# Sequence changes in a minibinder against a Floricoccus PhnB-like protein

The target was a PhnB-like domain-containing protein from Floricoccus.

Target sequence: MAILNPYISYESAKDALDYYENVFSAKNVFRLPLTEGQAKEYNISDKKLDDTTMHGGFTVLGAQVYVSDNLFGAENNGPSNITLNIEIDNNNADEISAADRFYMLVRDSGQVTVTMPFQEQFWGGKMGAFTDKYGMKWTLHLAPQNPLRAAVEEG

Starting binder sequence: SPELTEEEKEELEKREEELVEKMKKLIEKMKKLLKKGKVTKEEFEEILKEIIEIVKEAIEIFKKGSSEEFYIQVQQFMMRVGEFIEIVKEQNQ

Structure prediction before any mutation:
């Protein structure tokens, strides 16, 4: 079974990883800096090797994201139509508690723009939405537990 | 695409809010019908008429450049619609 993970380029993935660690309480943070051999091979000069990231990653609530620097001149401008949705198992009390704590830390950091407060919604789930300082859009969703089927069981 | 005026943005937000309220009320109506027992043909047809009206208005709002939040709200509503239809079909087997 294949797995799909976001792979995001940044002007400085090192700075981005610090941001996600401090603001999102991201875990499993790692990075592989540019080596001297790679710098020669790719004809990259005027870079501090340790400040340049060839590959890295982090997890948020167990969801894996990979990162790198934008080393090859690709434009990373304009609005993205992609939102990173973190789906939480609404049957798992530990995951629910972790999601609530995560949202409060992100909200209280003052380092994101909250576009939808993380709260119960009319469809029976709980959802919040926020944009990070790099313009990445995130949603956090506790899907409802078949709310109409629950009504059948009550009757 | 030209930017909406402030008046146009306010009107669109009002339409979105009103439609979300209709979605909420219809979900509660679906729950009440399911709690009382088997949904009648007449009750099911009434719900379908209300769904169609909501979808028609949602499409008109989307044409004007609705918010991303509203798009999510409509998607979630339609998932509840699918759930309701499935349950009613099961009741009639």
């Amino acid at each position: 079974m294949a797995i799909l993970n976001p792979y995001i380029s940044y002007e400085s993935a090192k700075d981005a990883l610090d941001y996600y660690e401090n603001v999102f309480s991201a875990k499993n943070v790692f990075r592989l800096p540019l080596t001297e051999g790679q710098a020669k091979e790719y004809n990259i000069s005027d870079k501090k090797l340790d400040d340049t990231t060839m590959h890295g990653g982090f997890t948020v609530l167990g969801a894996q994201v990979y990162v790198s620097d934008n080393l090859f001149g690709a434009e990373n401008n304009g609005p993205s139509n992609i939102t990173l949705n973190i789906e939480i198992d609404n049957n798992n009390a530990d995951e629910i508690s972790a999601a609530d704590r995560f949202y409060m830390l992100v909200r209280d950091s003052g380092q994101v723009t909250v576009t939808m407060p993380f709260q119960e919604q009319f469809w029976g789930g709980k959802m919040g939405a926020f944009t990070d300082k790099y313009g990445m859009k995130w949603t956090l969703h506790l899907a409802p537990q078949n709310p109409l089927r629950a009504a059948v069981e009550e009757g | 695409s030209p930017e909406l005026t402030e008046e146009e943005k306010e009107e669109l937000e009002k339409r979105e809010e009103e439609l979300v309220e209709k979605m909420k009320k219809l979900i509660e109506k679906m729950k009440k019908l399911l709690k009382k027992g088997k949904v009648t043909k007449e009750e099911f047809e009434e719900i379908l008429k209300e769904i169609i009206e909501i979808v028609k208005e949602a499409i008109e709002i989307f044409k004007k450049g609705s918010s991303e939040e509203f798009y999510i709200q409509v998607q979630q509503f339609m998932m509840r619609v699918g759930e309701f239809i499935e349950i009613v079909k099961e009741q009639n087997q």

Every structure and binding effect described here was predicted by computation, not measured.

1. The first variant combined Glu69Gln and Ile87Tyr in the binder's third helix. Glu69 had rested against target Met116, and Ile87 against target Leu148 and Arg149. Predicted binding was weaker than for the starting sequence, which remained the parent. The variant could not be placed reliably on the target, so the lost charge and the added bulk were both possible causes.

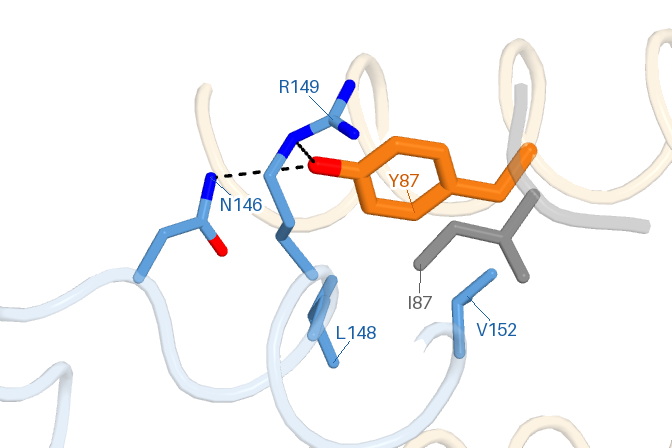
Close-up of Ile87Tyr with target Asn146, Leu148, Arg149 and Val152, showing the old side chain in gray, the new one in orange and target residues in blue. Throughout, dashed lines are the polar contacts of just the one model drawn; the text follows the consensus of the predictions, so the two can differ.

2. Glu69Leu, at the contact with target Met116, was paired with Phe84His, where the binder's ring had only grazed target Leu148. Computed binding went down, and the parent sequence stood. The modelled complex was too uncertain to interpret, though a polar histidine might have suited its leucine neighbor less well than phenylalanine.

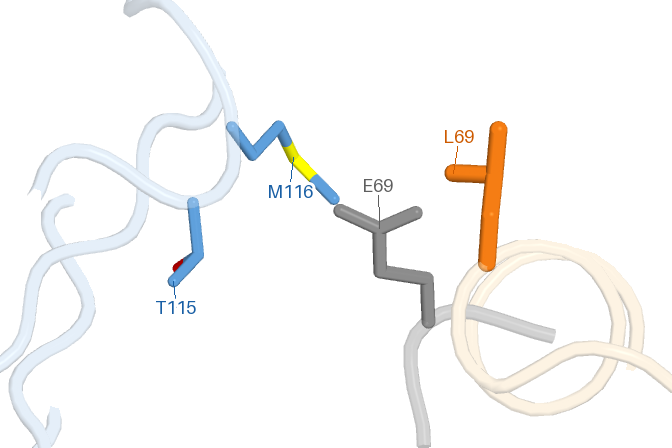
Close-up of Glu69Leu with target Thr115 and Met116.

3. Leu34Tyr and Arg80Phe introduced aromatic rings. Leu34, in the binder's first helix, had lain against target Leu148 and Val152, and Arg80, in the third, against target Trp123 and Pro147. The variant underperformed in silico and was dropped. With no dependable binding geometry, neither ring could be singled out, although tyrosine may have crowded the space that leucine filled.

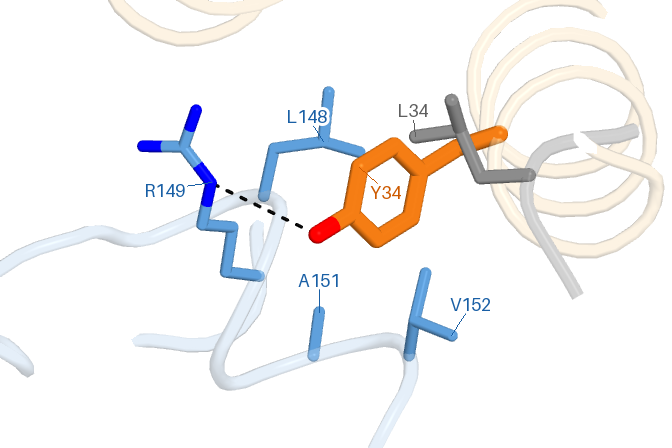
Close-up of Leu34Tyr with target Leu148, Arg149, Ala151 and Val152.

4. Lys35Ala shortened a first-helix side chain touching target Ala151, while Arg80Glu reversed the charge beside target Trp123 and Pro147. Predicted affinity fell sharply, and neither replacement was kept. No trustworthy complex emerged, but a carboxylate would plausibly be a poor partner for those largely nonpolar rings.

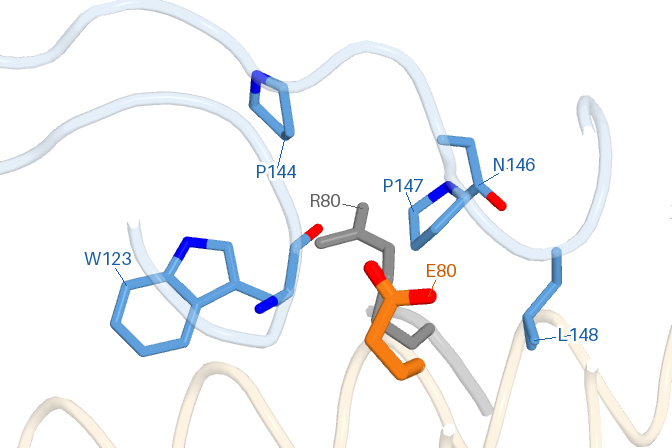
Close-up of Arg80Glu with target Trp123, Pro144, Asn146, Pro147 and Leu148.

5. Glu68Asp and Gln76Pro both altered the third helix. Glu68 had formed a salt bridge with target Lys137, and Gln76 had leaned on and hydrogen-bonded to target Trp123. By the model, this variant was less likely to bind, so the parent sequence stayed. Its placement was unresolved. Proline lacks a backbone amide hydrogen and may have distorted the helix, while aspartate has less reach than glutamate.

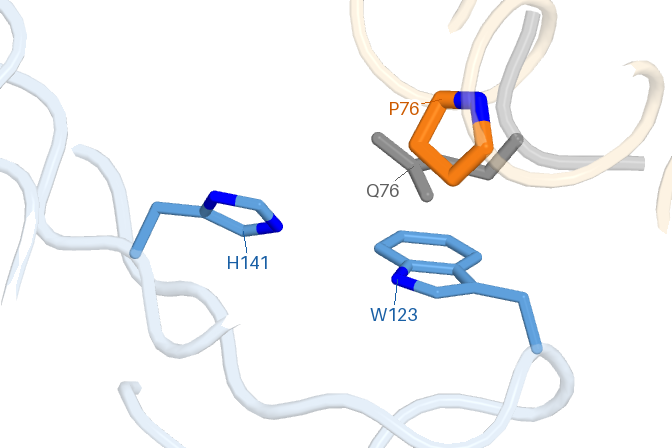
Close-up of Gln76Pro with target Trp123 and His141.

6. Ile27Phe enlarged a first-helix residue that met target Phe122 and Trp123, and Gln76Met replaced the amide hydrogen-bonded to that tryptophan. Predicted binding was much stronger, and this variant became the parent sequence. Phe27 kept both aromatic neighbors and also reached target Leu148. Met76 gave up the hydrogen bond but lay against target Trp123, Met127 and His141. Nearby, binder Gln73 left target Phe122 and hydrogen-bonded to Gln121. Fuller nonpolar coverage around Trp123 probably explained the gain, though the share of each replacement was unknown.

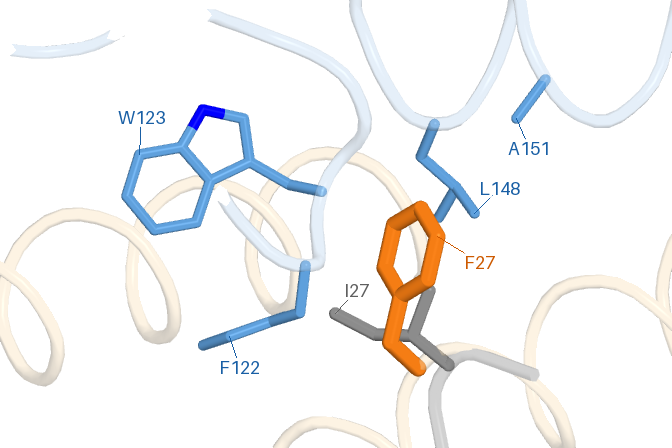
Close-up of Ile27Phe with target Phe122, Trp123, Leu148 and Ala151.

7. Leu34Met put a more flexible chain at the contact with target Leu148 and Val152, and Glu69Asp shortened the acid beside target Met116. Computed binding went down steeply, and both were discarded. The model gave no firm arrangement, and it was unclear why such conservative replacements cost so much.

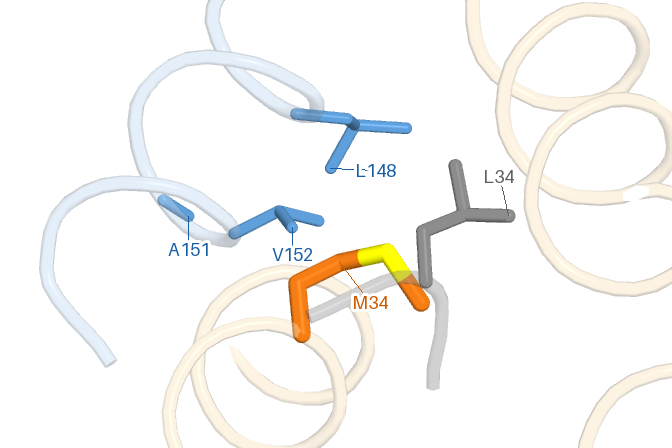
Close-up of Leu34Met with target Leu148, Ala151 and Val152.

8. Phe27Tyr added a hydroxyl to the ring lying against target Phe122, Trp123 and Leu148, while Arg80Asp placed a short acid by target Trp123 and Pro147. This variant heavily underperformed the parent sequence in silico and was set aside. Its position on the target was uncertain. Both replacements brought oxygen atoms to a hydrophobic patch, where shedding their water could have been costly.

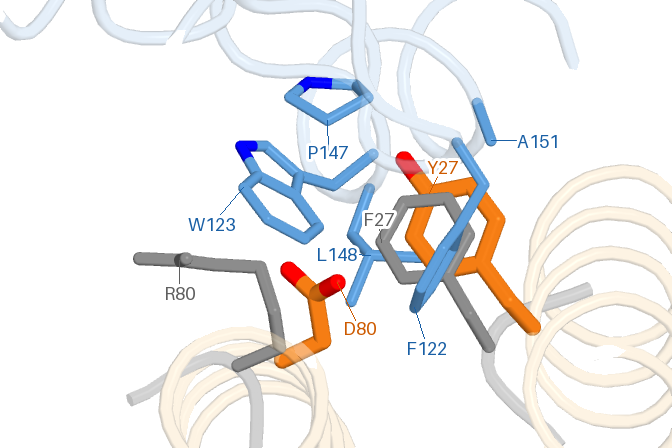
Close-up of Phe27Tyr and Arg80Asp with target Phe122, Trp123, Pro147, Leu148 and Ala151.

9. Glu69Lys reversed the charge next to target Met116, and Ile72Ala trimmed a third-helix residue resting on target Met116 and Met127. Predicted affinity fell, leaving the parent sequence in place. Lys69 still met Met116, but Ala72 only brushed the methionines. Lost hydrophobic contact was a likely cause, although the charge reversal could have contributed.

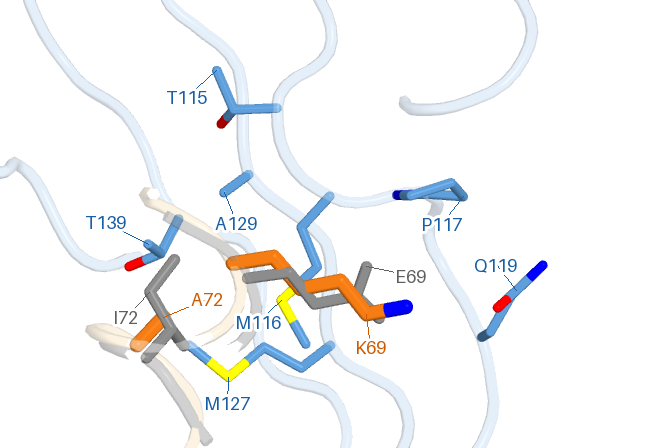
Close-up of Glu69Lys and Ile72Ala with target Thr115, Met116, Pro117, Gln119, Met127, Ala129 and Thr139.

10. Phe27Leu and Met76Ile changed the side chains flanking target Trp123. Phe27 had also touched target Phe122 and Leu148, and Met76 target Met127 and His141. The model rated the variant far less likely to bind, and it was not carried forward. No reliable complex was obtained. Since both replacements were still hydrophobic, shape and reach probably mattered as well as nonpolar character.

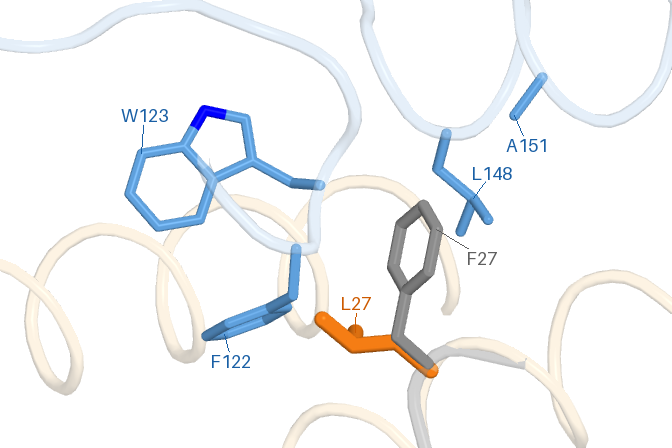
Close-up of Phe27Leu, with the variant laid onto the parent's pose, beside target Phe122, Trp123, Leu148 and Ala151.

11. Glu69Asp, beside target Met116, came this time with Phe84Met, whose ring had rested on target Leu148 in the parent sequence. Predicted binding was much weaker, and the parent was retained. Asp69 held its contact, but Met84 scarcely reached Leu148. Binder Gln73 lost its hydrogen bond to target Gln121, while binder Glu68 regained its salt bridge with target Lys137. Poorer coverage of Leu148 may have hurt, though binder Met30 now touched it too.

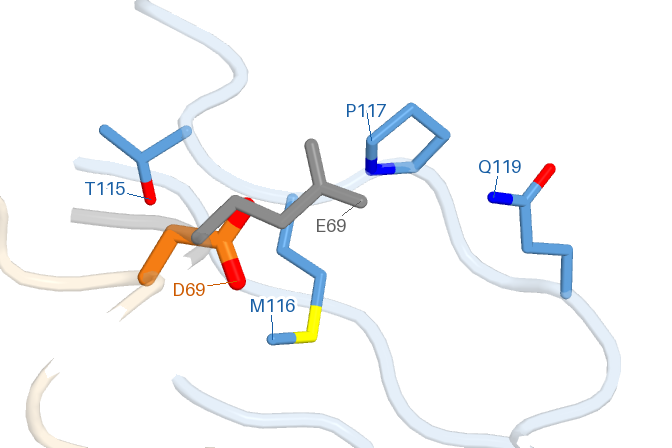
Close-up of Glu69Asp with target Thr115, Met116, Pro117 and Gln119.

12. Phe27Leu, at the contact with target Phe122, Trp123 and Leu148, was combined with Arg80Glu, next to target Trp123 and Pro147. Computed binding went down, so the parent sequence was unchanged. Leu27 kept the same neighbors. Glu80 stayed on Pro147 and hydrogen-bonded to target Asn146, but lost Trp123. Binder Lys35 gained a salt bridge with target Glu154, and binder Gln73 lost its bond to target Gln121. The new polar contacts apparently did not make up for a less covered tryptophan.

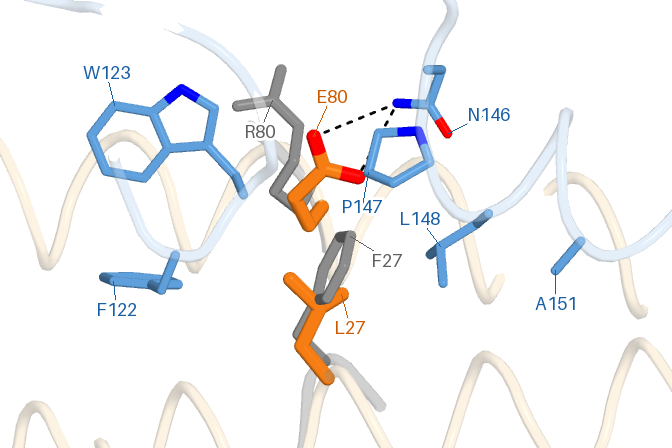
Close-up of Phe27Leu and Arg80Glu with target Phe122, Trp123, Asn146, Pro147, Leu148 and Ala151.

13. Leu34Val and Glu69Ala shortened side chains that had touched target Leu148 and Val152, and target Met116, respectively. The variant underperformed in silico and was left behind. Both smaller residues kept their partners, but binder Phe27 lost target Phe122 and picked up Pro147. That suggested a small shift of the first helix, perhaps because valine filled its space less well.

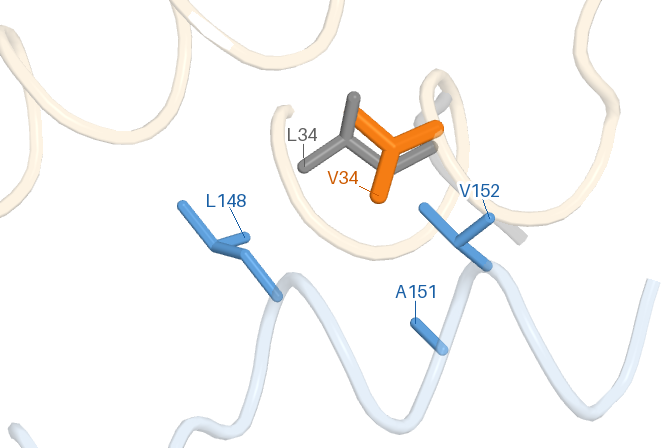
Close-up of Leu34Val with target Leu148, Ala151 and Val152.

14. Val20Ala reduced a first-helix residue lying against target Phe122, and Glu69Tyr set a ring beside target Met116. Predicted affinity fell a long way, and the parent sequence was kept. Tyr69 still touched Met116, but Ala20 had almost no contact with Phe122, and binder Gln73 lost its hydrogen bond to target Gln121. Uncovering Phe122 or disturbing the Gln121 contact could each have been responsible.

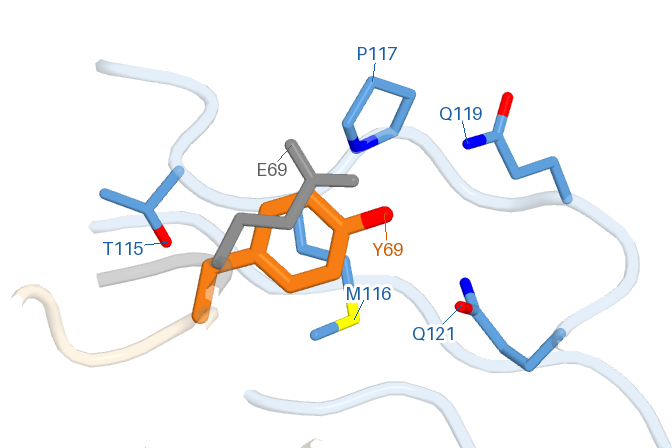
Close-up of Glu69Tyr with target Thr115, Met116, Pro117, Gln119 and Gln121.

15. Lys35Arg was paired with Arg80Tyr. In the parent sequence, Lys35 had touched target Val152 and Gly155, hydrogen-bonding to the glycine backbone, and Arg80 had lain along target Trp123 and Pro147. Computed binding went up, and both replacements were adopted. Arg35 moved onto target Ala151 and formed a salt bridge with Glu154. Tyr80 kept arginine's partners and added target Leu148, while binder Met76 lost target His141. Either the ion pair or the broader ring contact could have helped. Phenylalanine at position 80 had accompanied a loss in variant 3, but with Leu34Tyr and on a different parent.

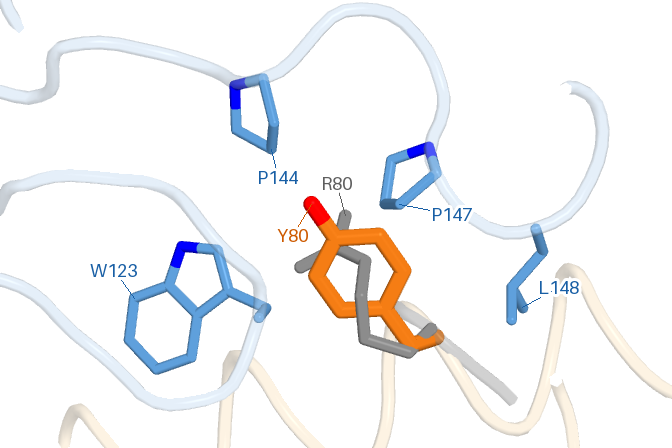
Close-up of Arg80Tyr with target Trp123, Pro144, Pro147 and Leu148.

Variant 15 was the best design overall, carrying Ile27Phe, Lys35Arg, Gln76Met and Arg80Tyr. Its interface was modelled with confidence, and its predicted binding was much stronger than that of the starting sequence.

Final binder sequence: SPELTEEEKEELEKREEELVEKMKKLFEKMKKLLRKGKVTKEEFEEILKEIIEIVKEAIEIFKKGSSEEFYIQVQMFMMYVGEFIEIVKEQNQ

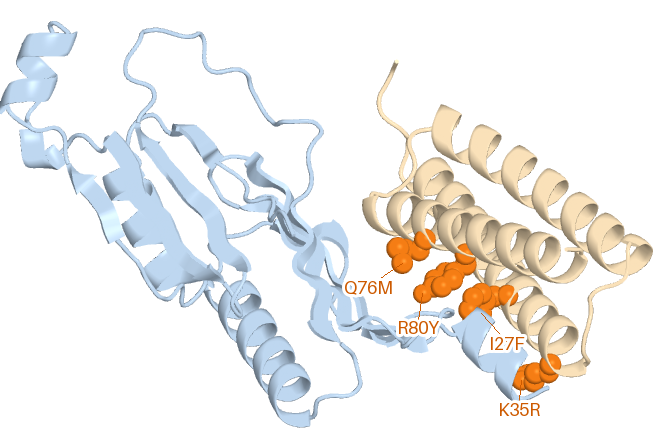
The whole final complex, with the target in pale blue, the binder in pale orange and side chains that differ from the start as orange spheres.

The predictions favored broad nonpolar coverage of the target's Phe122–Trp123 loop and the helix bearing Pro147 and Leu148. On the binder, this meant phenylalanine at 27, a long, flexible methionine at 76 and tyrosine at 80, surrounding target Trp123. Binder Val20, Met23, Lys24 and Phe77 covered target Phe122, Ile72 rested on target Met116, and Leu34 and Ile87 met target Leu148. Polar partners completed the preferred interface: binder Arg35 with target Glu154, Glu90 with target Arg149, and Gln73 with target Gln121.

The predictions disfavored acids at binder position 80, proline at 76, smaller side chains at 20, 27 and 72, and the replacements tried for Leu34, Phe84 and Ile87. Every variant that altered Glu69 also fared worse, for reasons its contact with target Met116 did not explain. Because replacements always came in pairs, these preferences were inferred from combinations, and none was established for a single residue.